Engineer: An exposed isoleucine, flanked by lysines, marks this site on arsenate reductase from an Ignavibacteriales bacterium.

The target sequence is: MKSLNKIKVYEKPTCTTCRKIAKAFSELGVDFEKINYYIDPFTKSKLKSLLIKMKMKPSELLRKNDEAFKKLKSQIEKLNENEILDLMIKNPDLVQRPIVEKGDKAILARPPERIKEII

The starting minibinder, 81 residues long, is: SREARIAELRRRLRELVRELERYEEHLREDRRFQLVKEFAESARREFESGRIGAADFEDQLEILIEVLAILKERFERAARQ

Analyst: That isoleucine is target Ile52, and the binder faces it with helices 3 and 4. Every structure and binding outcome here comes from computational prediction, not measurement. Each mutant is built on the incumbent, the best design so far, and compared with it.

Engineer: What does the binder swap p.Phe39Leu do in helix 3?

Analyst: Predicted binding is far weaker. Phe39 lies against target Lys48, Leu51, Ile52 and Pro58, with a backbone hydrogen bond to Lys48. The mutant has no reliable placement, perhaps because leucine cannot cover the surface that the broad ring does.

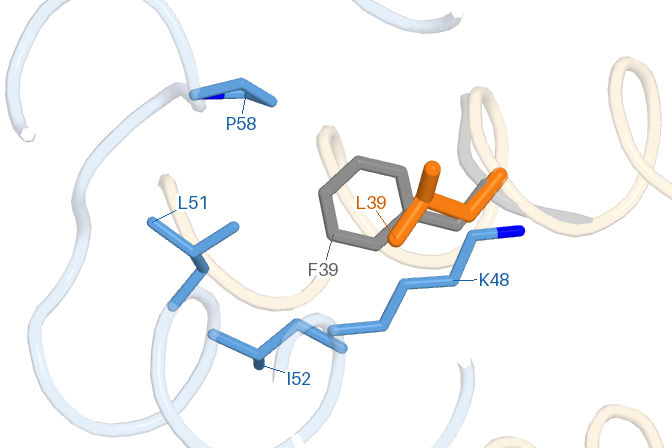
The swap p.Phe39Leu overlaid on the incumbent's pose, with the old side chain gray, the new one orange, and target Lys48, Leu51, Ile52 and Pro58 blue. Only one of the repeated predictions is pictured each time, with dashes for its possible hydrogen bonds; the discussion ignores those that don't recur across predictions.

Engineer: And p.Val36Ala, a turn earlier?

Analyst: It is predicted to bind much better and becomes the incumbent. Valine rests against target Ile52, whereas alanine only grazes it. Less contact does not itself explain the gain, though a smaller side chain may let its neighbors settle more comfortably in this design.

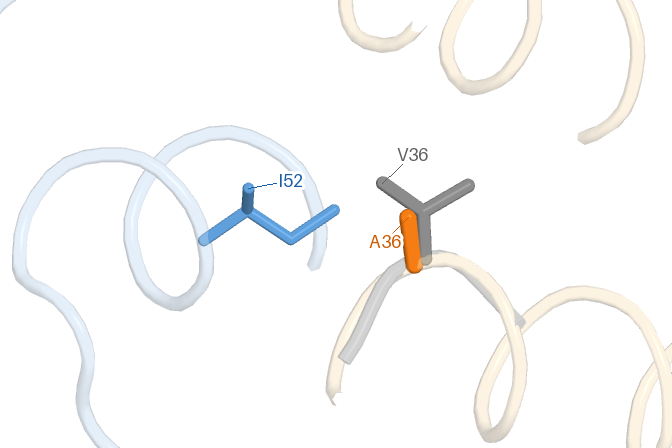
The swap p.Val36Ala beside target Ile52.

Engineer: How about p.Arg32Asn, also in helix 3?

Analyst: The calculation strongly disfavors it. Arginine lies along target Ile52 and Lys55, despite sharing the lysine's charge. Asparagine still touches Lys55 and hydrogen-bonds to the Ile52 backbone, but gives up the packing against Ile52. Arginine's long stem may be worth more than that bond.

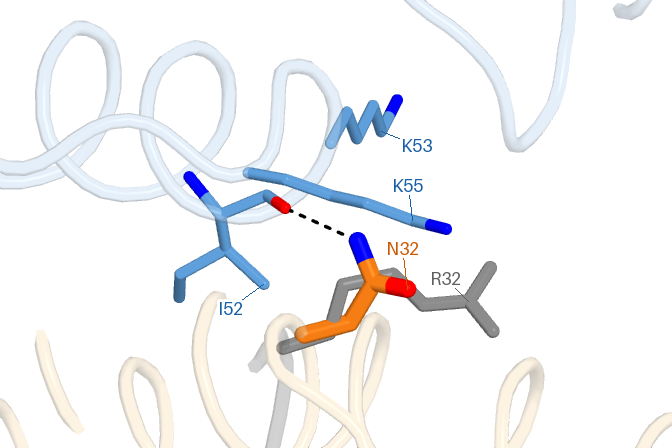
The swap p.Arg32Asn with target Ile52, Lys53 and Lys55.

Engineer: What if p.Ala43Glu in helix 3 joins p.Ile63His and p.Leu64Met in helix 4?

Analyst: That mutant is predicted to bind far worse. Glu43 gains a salt bridge to target Lys48 and Met64 reaches target Ile52, but His63 loses target Ser49. Binder Phe39 also loses its backbone hydrogen bond, and binder Gln60 its packing against target Lys44 and Ser45. No single swap can be blamed.

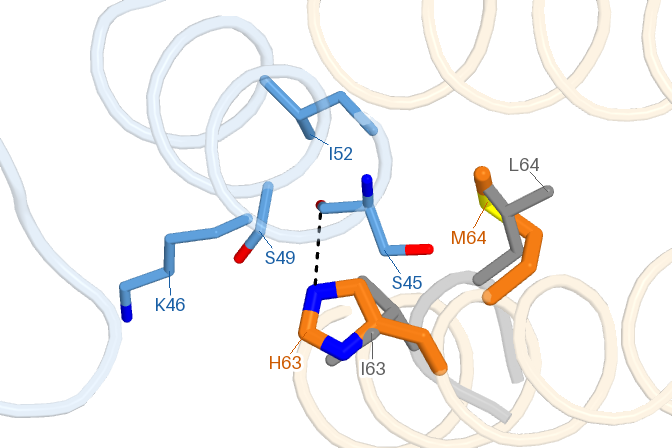
The swaps p.Ile63His and p.Leu64Met with target Ser45, Lys46, Ser49 and Ile52.

Engineer: What happens with p.Arg31Trp in helix 3?

Analyst: Predicted binding is much weaker. Arg31 leans on target Lys55 and forms a salt bridge with target Glu60. Tryptophan removes the charge and adds a rigid ring system, either of which could explain why no dependable bound arrangement emerges.

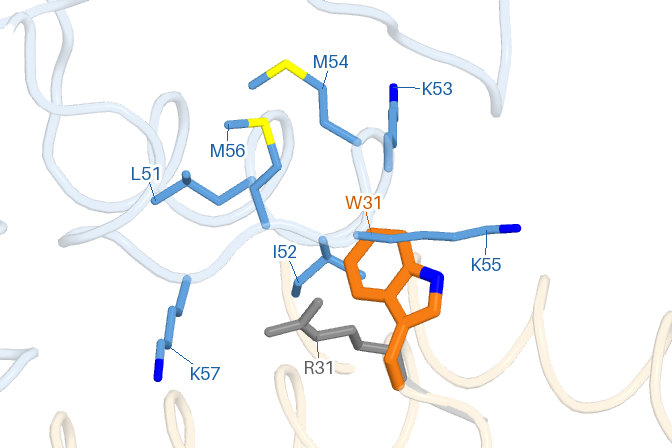
The swap p.Arg31Trp overlaid on the incumbent's pose, with target Leu51 through Lys57.

Engineer: And p.Leu35Val and p.Glu38Lys in helix 3, with p.Arg74Ala in helix 4?

Analyst: Together they are heavily disfavored by the calculation, and the binder's position becomes uncertain. In the incumbent, Leu35 touches target Ile52, Lys55, Met56 and Lys57, Glu38 has no steady partner on the target, and Arg74 pairs with target Asp104. Shortening the leucine or adding positive charge near so many lysines could hurt, but the effects are not separated.

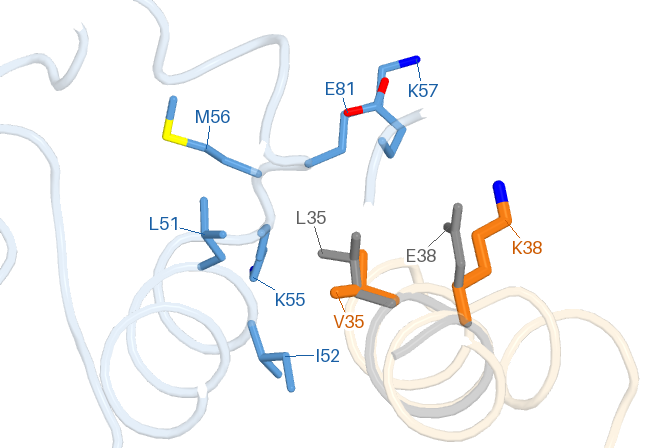
The swaps p.Leu35Val and p.Glu38Lys overlaid on the incumbent's pose, with target Ile52, Lys55, Met56, Lys57 and Glu81.

Engineer: How does p.Ile63Leu fare in helix 4?

Analyst: It is predicted to bind much worse. Both isomers touch target Ser45 and Ser49, but binder Asp59 loses its hydrogen bond to Ser45 and binder Gln60 slips off target Lys44. Binder Ser42 does gain a hydrogen bond to target Asn82. Moving the side chain's branch point may shift how the helix sits.

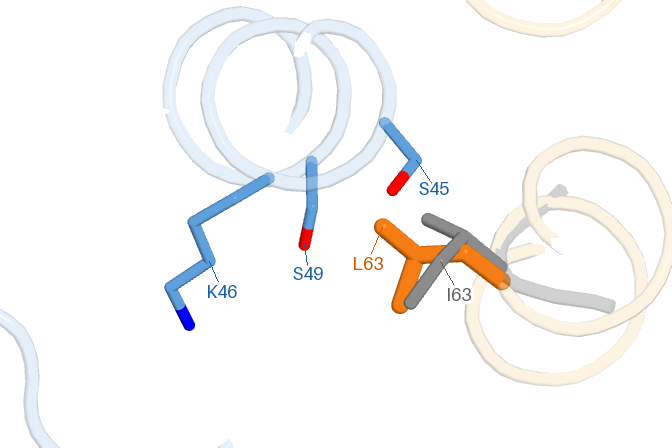
The swap p.Ile63Leu with target Ser45, Lys46 and Ser49.

Engineer: What about p.Glu46Gln in helix 3?

Analyst: The calculation disfavors it by a wide margin. Glu46 forms a salt bridge with target Lys44 and a hydrogen bond with target Asn82, although target Asp86 is close by. Glutamine is similar in shape but neutral, and gives no trustworthy pose, which suggests that the charge matters.

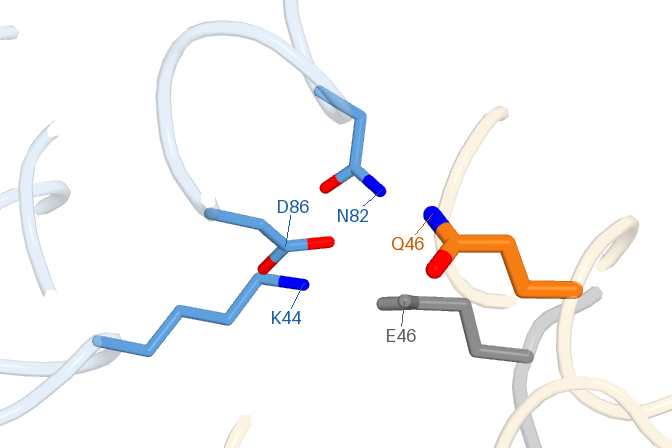
The swap p.Glu46Gln with target Lys44, Asn82 and Asp86.

Engineer: Suppose p.Leu13Tyr in helix 1 comes with p.Ala43Leu and p.Glu46Asp?

Analyst: Predicted binding is far weaker, with no settled placement. Binder Leu13 has no steady target contact, and Ala43 only brushes target Lys48. Leucine may crowd that spot, or aspartate may be too short to reach target Lys44 as Glu46 does. An effect of the tyrosine on the fold also remains possible.

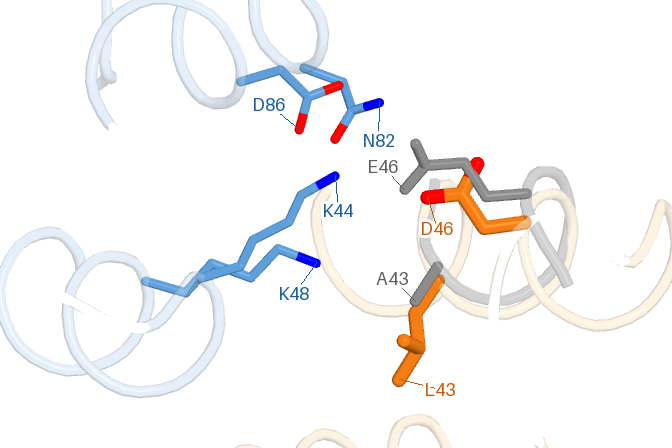
The swaps p.Glu46Asp and p.Ala43Leu with target Lys44, Lys48, Asn82 and Asp86.

Engineer: And p.Gln60Glu in helix 4?

Analyst: This mutant is predicted to bind far worse. Glutamine rests on target Lys44 and Ser45 and hydrogen-bonds to target Lys48. Glutamate engages only Lys48, through packing and a salt bridge, while binder Phe39 and Asp59 lose their hydrogen bonds to the target. The new charge pair apparently comes at the expense of the surrounding network.

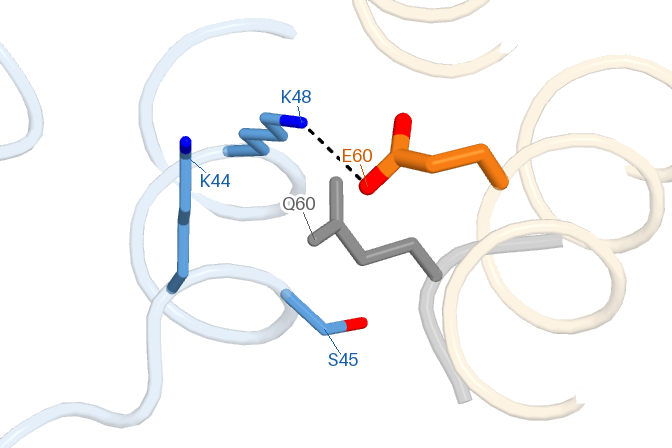
The swap p.Gln60Glu with target Lys44, Ser45 and Lys48.

Engineer: What do p.Ala36Val, p.Ile63Val and p.Leu64Ile do together?

Analyst: They weaken predicted binding, so the incumbent keeps Ala36. Val36 regains its packing against target Ile52, Val63 keeps target Ser45 and Ser49, and Ile64 loses leucine's faint contact with Ile52. The hydrogen bond from binder Asp59 to Ser45 also goes. This mutant alone cannot assign the cost.

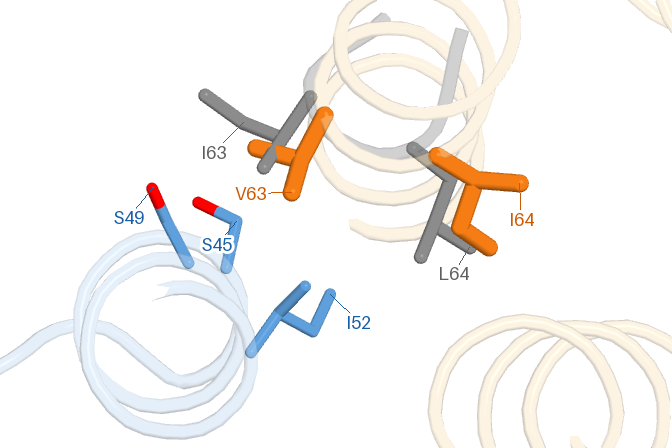
The swaps p.Ile63Val and p.Leu64Ile with target Ser45, Ser49 and Ile52.

Engineer: How about p.Ala43Trp by itself?

Analyst: It is strongly disfavored by the calculation. Alanine scarcely reaches target Lys48, and with tryptophan the binder cannot be placed reliably. There is probably too little room for so large a ring.

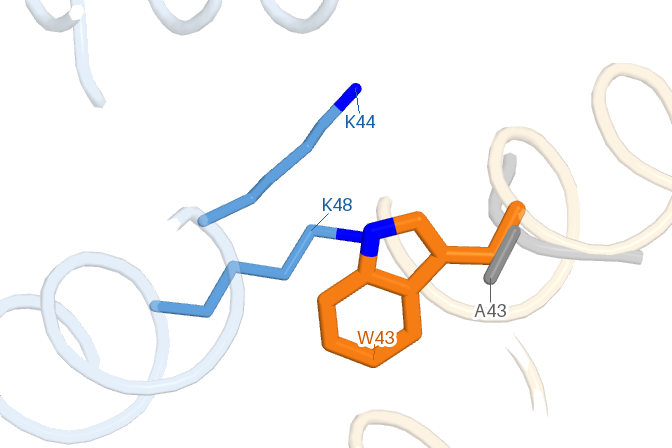
The swap p.Ala43Trp overlaid on the incumbent's pose, with target Lys44 and Lys48.

Engineer: What does p.Arg31Leu give?

Analyst: Weaker predicted binding, though the drop is less severe than with tryptophan there. Leucine keeps the contact with target Lys55 but cannot form the salt bridge to target Glu60. That pairing seems to outweigh any repulsion between arginine and nearby target Lys57.

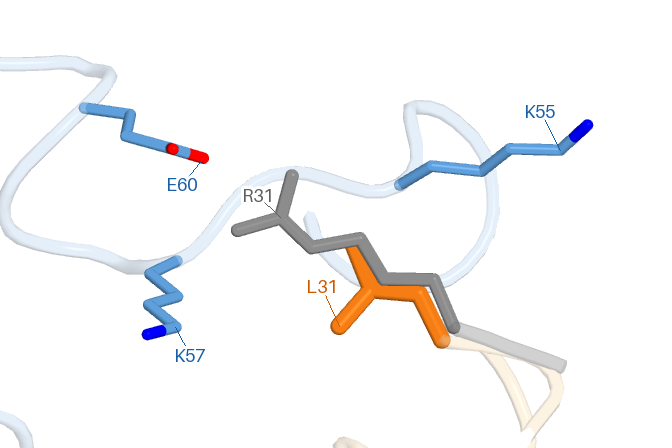
The swap p.Arg31Leu with target Lys55, Lys57 and Glu60.

Engineer: And next door, p.Arg32Leu?

Analyst: It is predicted to bind much worse. Arginine's contacts with target Ile52 and Lys55 give way to an uncertain pose. Since both polar asparagine and nonpolar leucine fall short, the position may need arginine's reach or its charged tip.

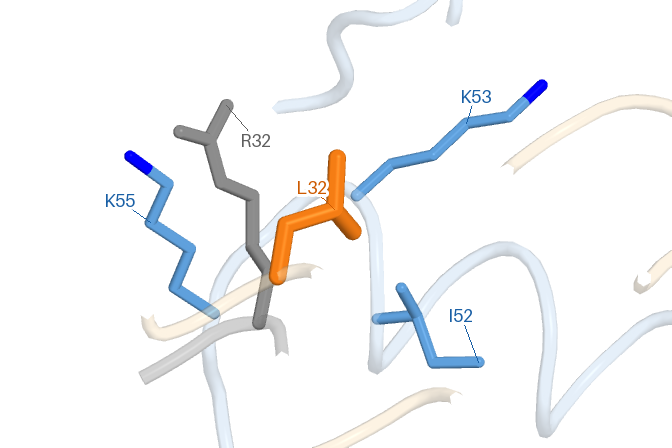
The swap p.Arg32Leu with target Ile52, Lys53 and Lys55.

Engineer: What about p.Arg31Trp and p.Ala43Tyr, plus p.Arg51Asn in a loop?

Analyst: The calculation sharply disfavors the trio and finds no convincing placement. The swaps remove the arginines that pair with target Glu60 and Asp86, and put a large ring near target Lys48. Because p.Arg31Trp is very costly alone, little can be concluded about the other two.

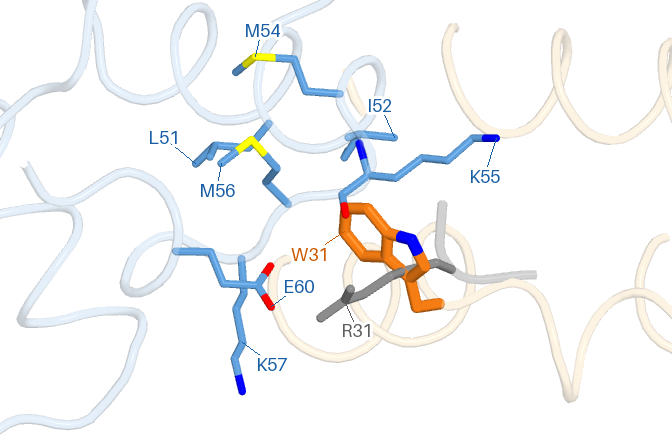
The swap p.Arg31Trp overlaid on the incumbent's pose, with target residues including Lys55, Lys57 and Glu60.

Engineer: How does p.Leu35Trp do?

Analyst: Predicted binding is far weaker. Leucine nestles between target Ile52 and the target loop of Lys55, Met56 and Lys57. Tryptophan yields no dependable pose, plausibly because it overfills that niche.

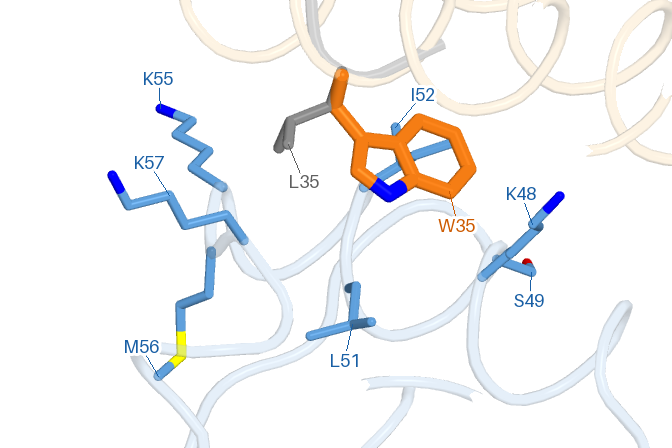
The swap p.Leu35Trp overlaid on the incumbent's pose, with target residues including Ile52, Lys55, Met56 and Lys57.

Engineer: And p.Ile63Val by itself?

Analyst: It is predicted to bind better, and joins Ala36 in the new incumbent. Valine touches target Ser45 and Ser49 just as isoleucine does, so the contacts do not explain the gain. Unlike leucine or histidine, it keeps the branch close to the backbone, and its smaller size may fit more easily. The earlier loss with Val63 therefore seems to stem from the accompanying swaps.

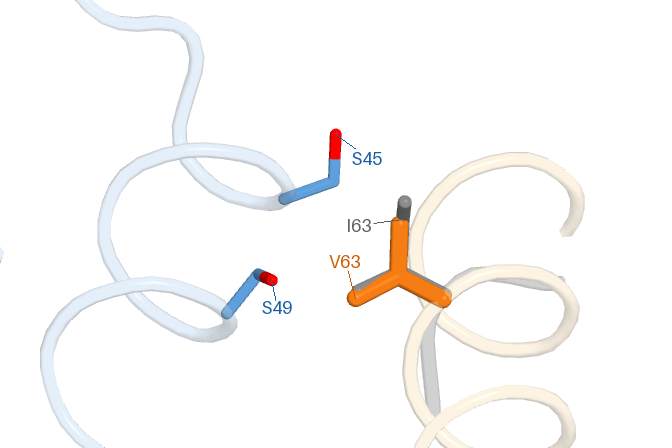
The swap p.Ile63Val with target Ser45 and Ser49.

Engineer: What if p.Ala36Val comes with p.Val67Gln and p.Arg74Glu in helix 4?

Analyst: The calculation favors this mutant, and all three swaps carry forward. Val36 again rests against target Ile52, while Gln67 keeps that same partner and extends to target Lys53. Glu74 gives up the salt bridge to target Asp104 and has no steady contact. Glutamine's reach or a more negative binder may suit this lysine-rich face, but no swap can take sole credit.

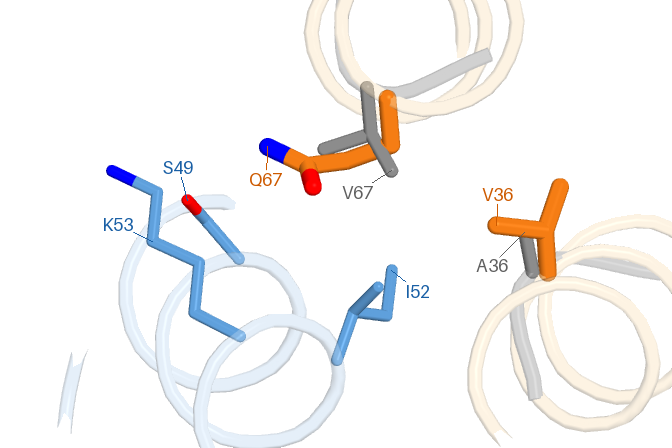
The swaps p.Val67Gln and p.Ala36Val with target Ser49, Ile52 and Lys53.

Engineer: Which design is best overall?

Analyst: That one, which has a confidently modelled interface and is predicted to bind far better than the start. With position 36 back to valine, its net changes are p.Ile63Val, p.Val67Gln and p.Arg74Glu.

Its sequence is: SREARIAELRRRLRELVRELERYEEHLREDRRFQLVKEFAESARREFESGRIGAADFEDQLEVLIEQLAILKEEFERAARQ

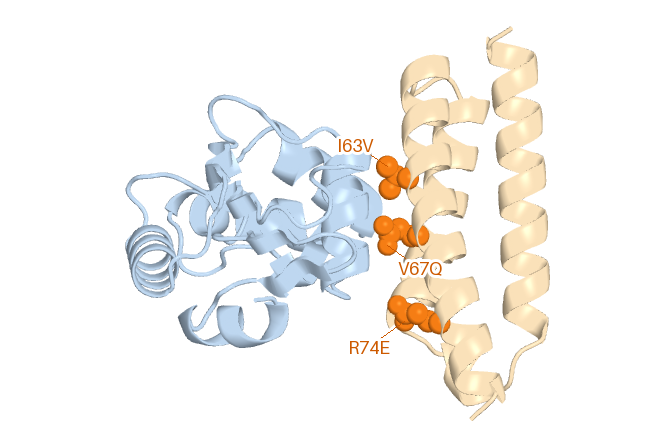
The whole final complex, with the target pale blue, the binder pale orange, and side chains that differ from the start as orange spheres.

Engineer: So what does this target want from a binder?

Analyst: The predictions favor a closely fitted cluster around target Ile52: an aromatic Phe39, a medium-sized aliphatic Leu35 and a long Arg32. At the edges they favor binder Arg31 paired with target Glu60, binder Glu46 paired with target Lys44, and a neutral binder Gln60 hydrogen-bonded to target Lys48.

They also favor a small Ala43 and a compact, branched Val63 against the target's serines. Alanine is preferred at binder position 36 as a single swap, yet valine works in the company of Gln67 and Glu74, a combination supported only as a set.

The predictions argue against tryptophan at binder positions 31, 35 or 43, leucine at 32, 39 or 63, removing the charge at 31 or 46, and adding a salt bridge to target Lys48 at the cost of the contacts around it.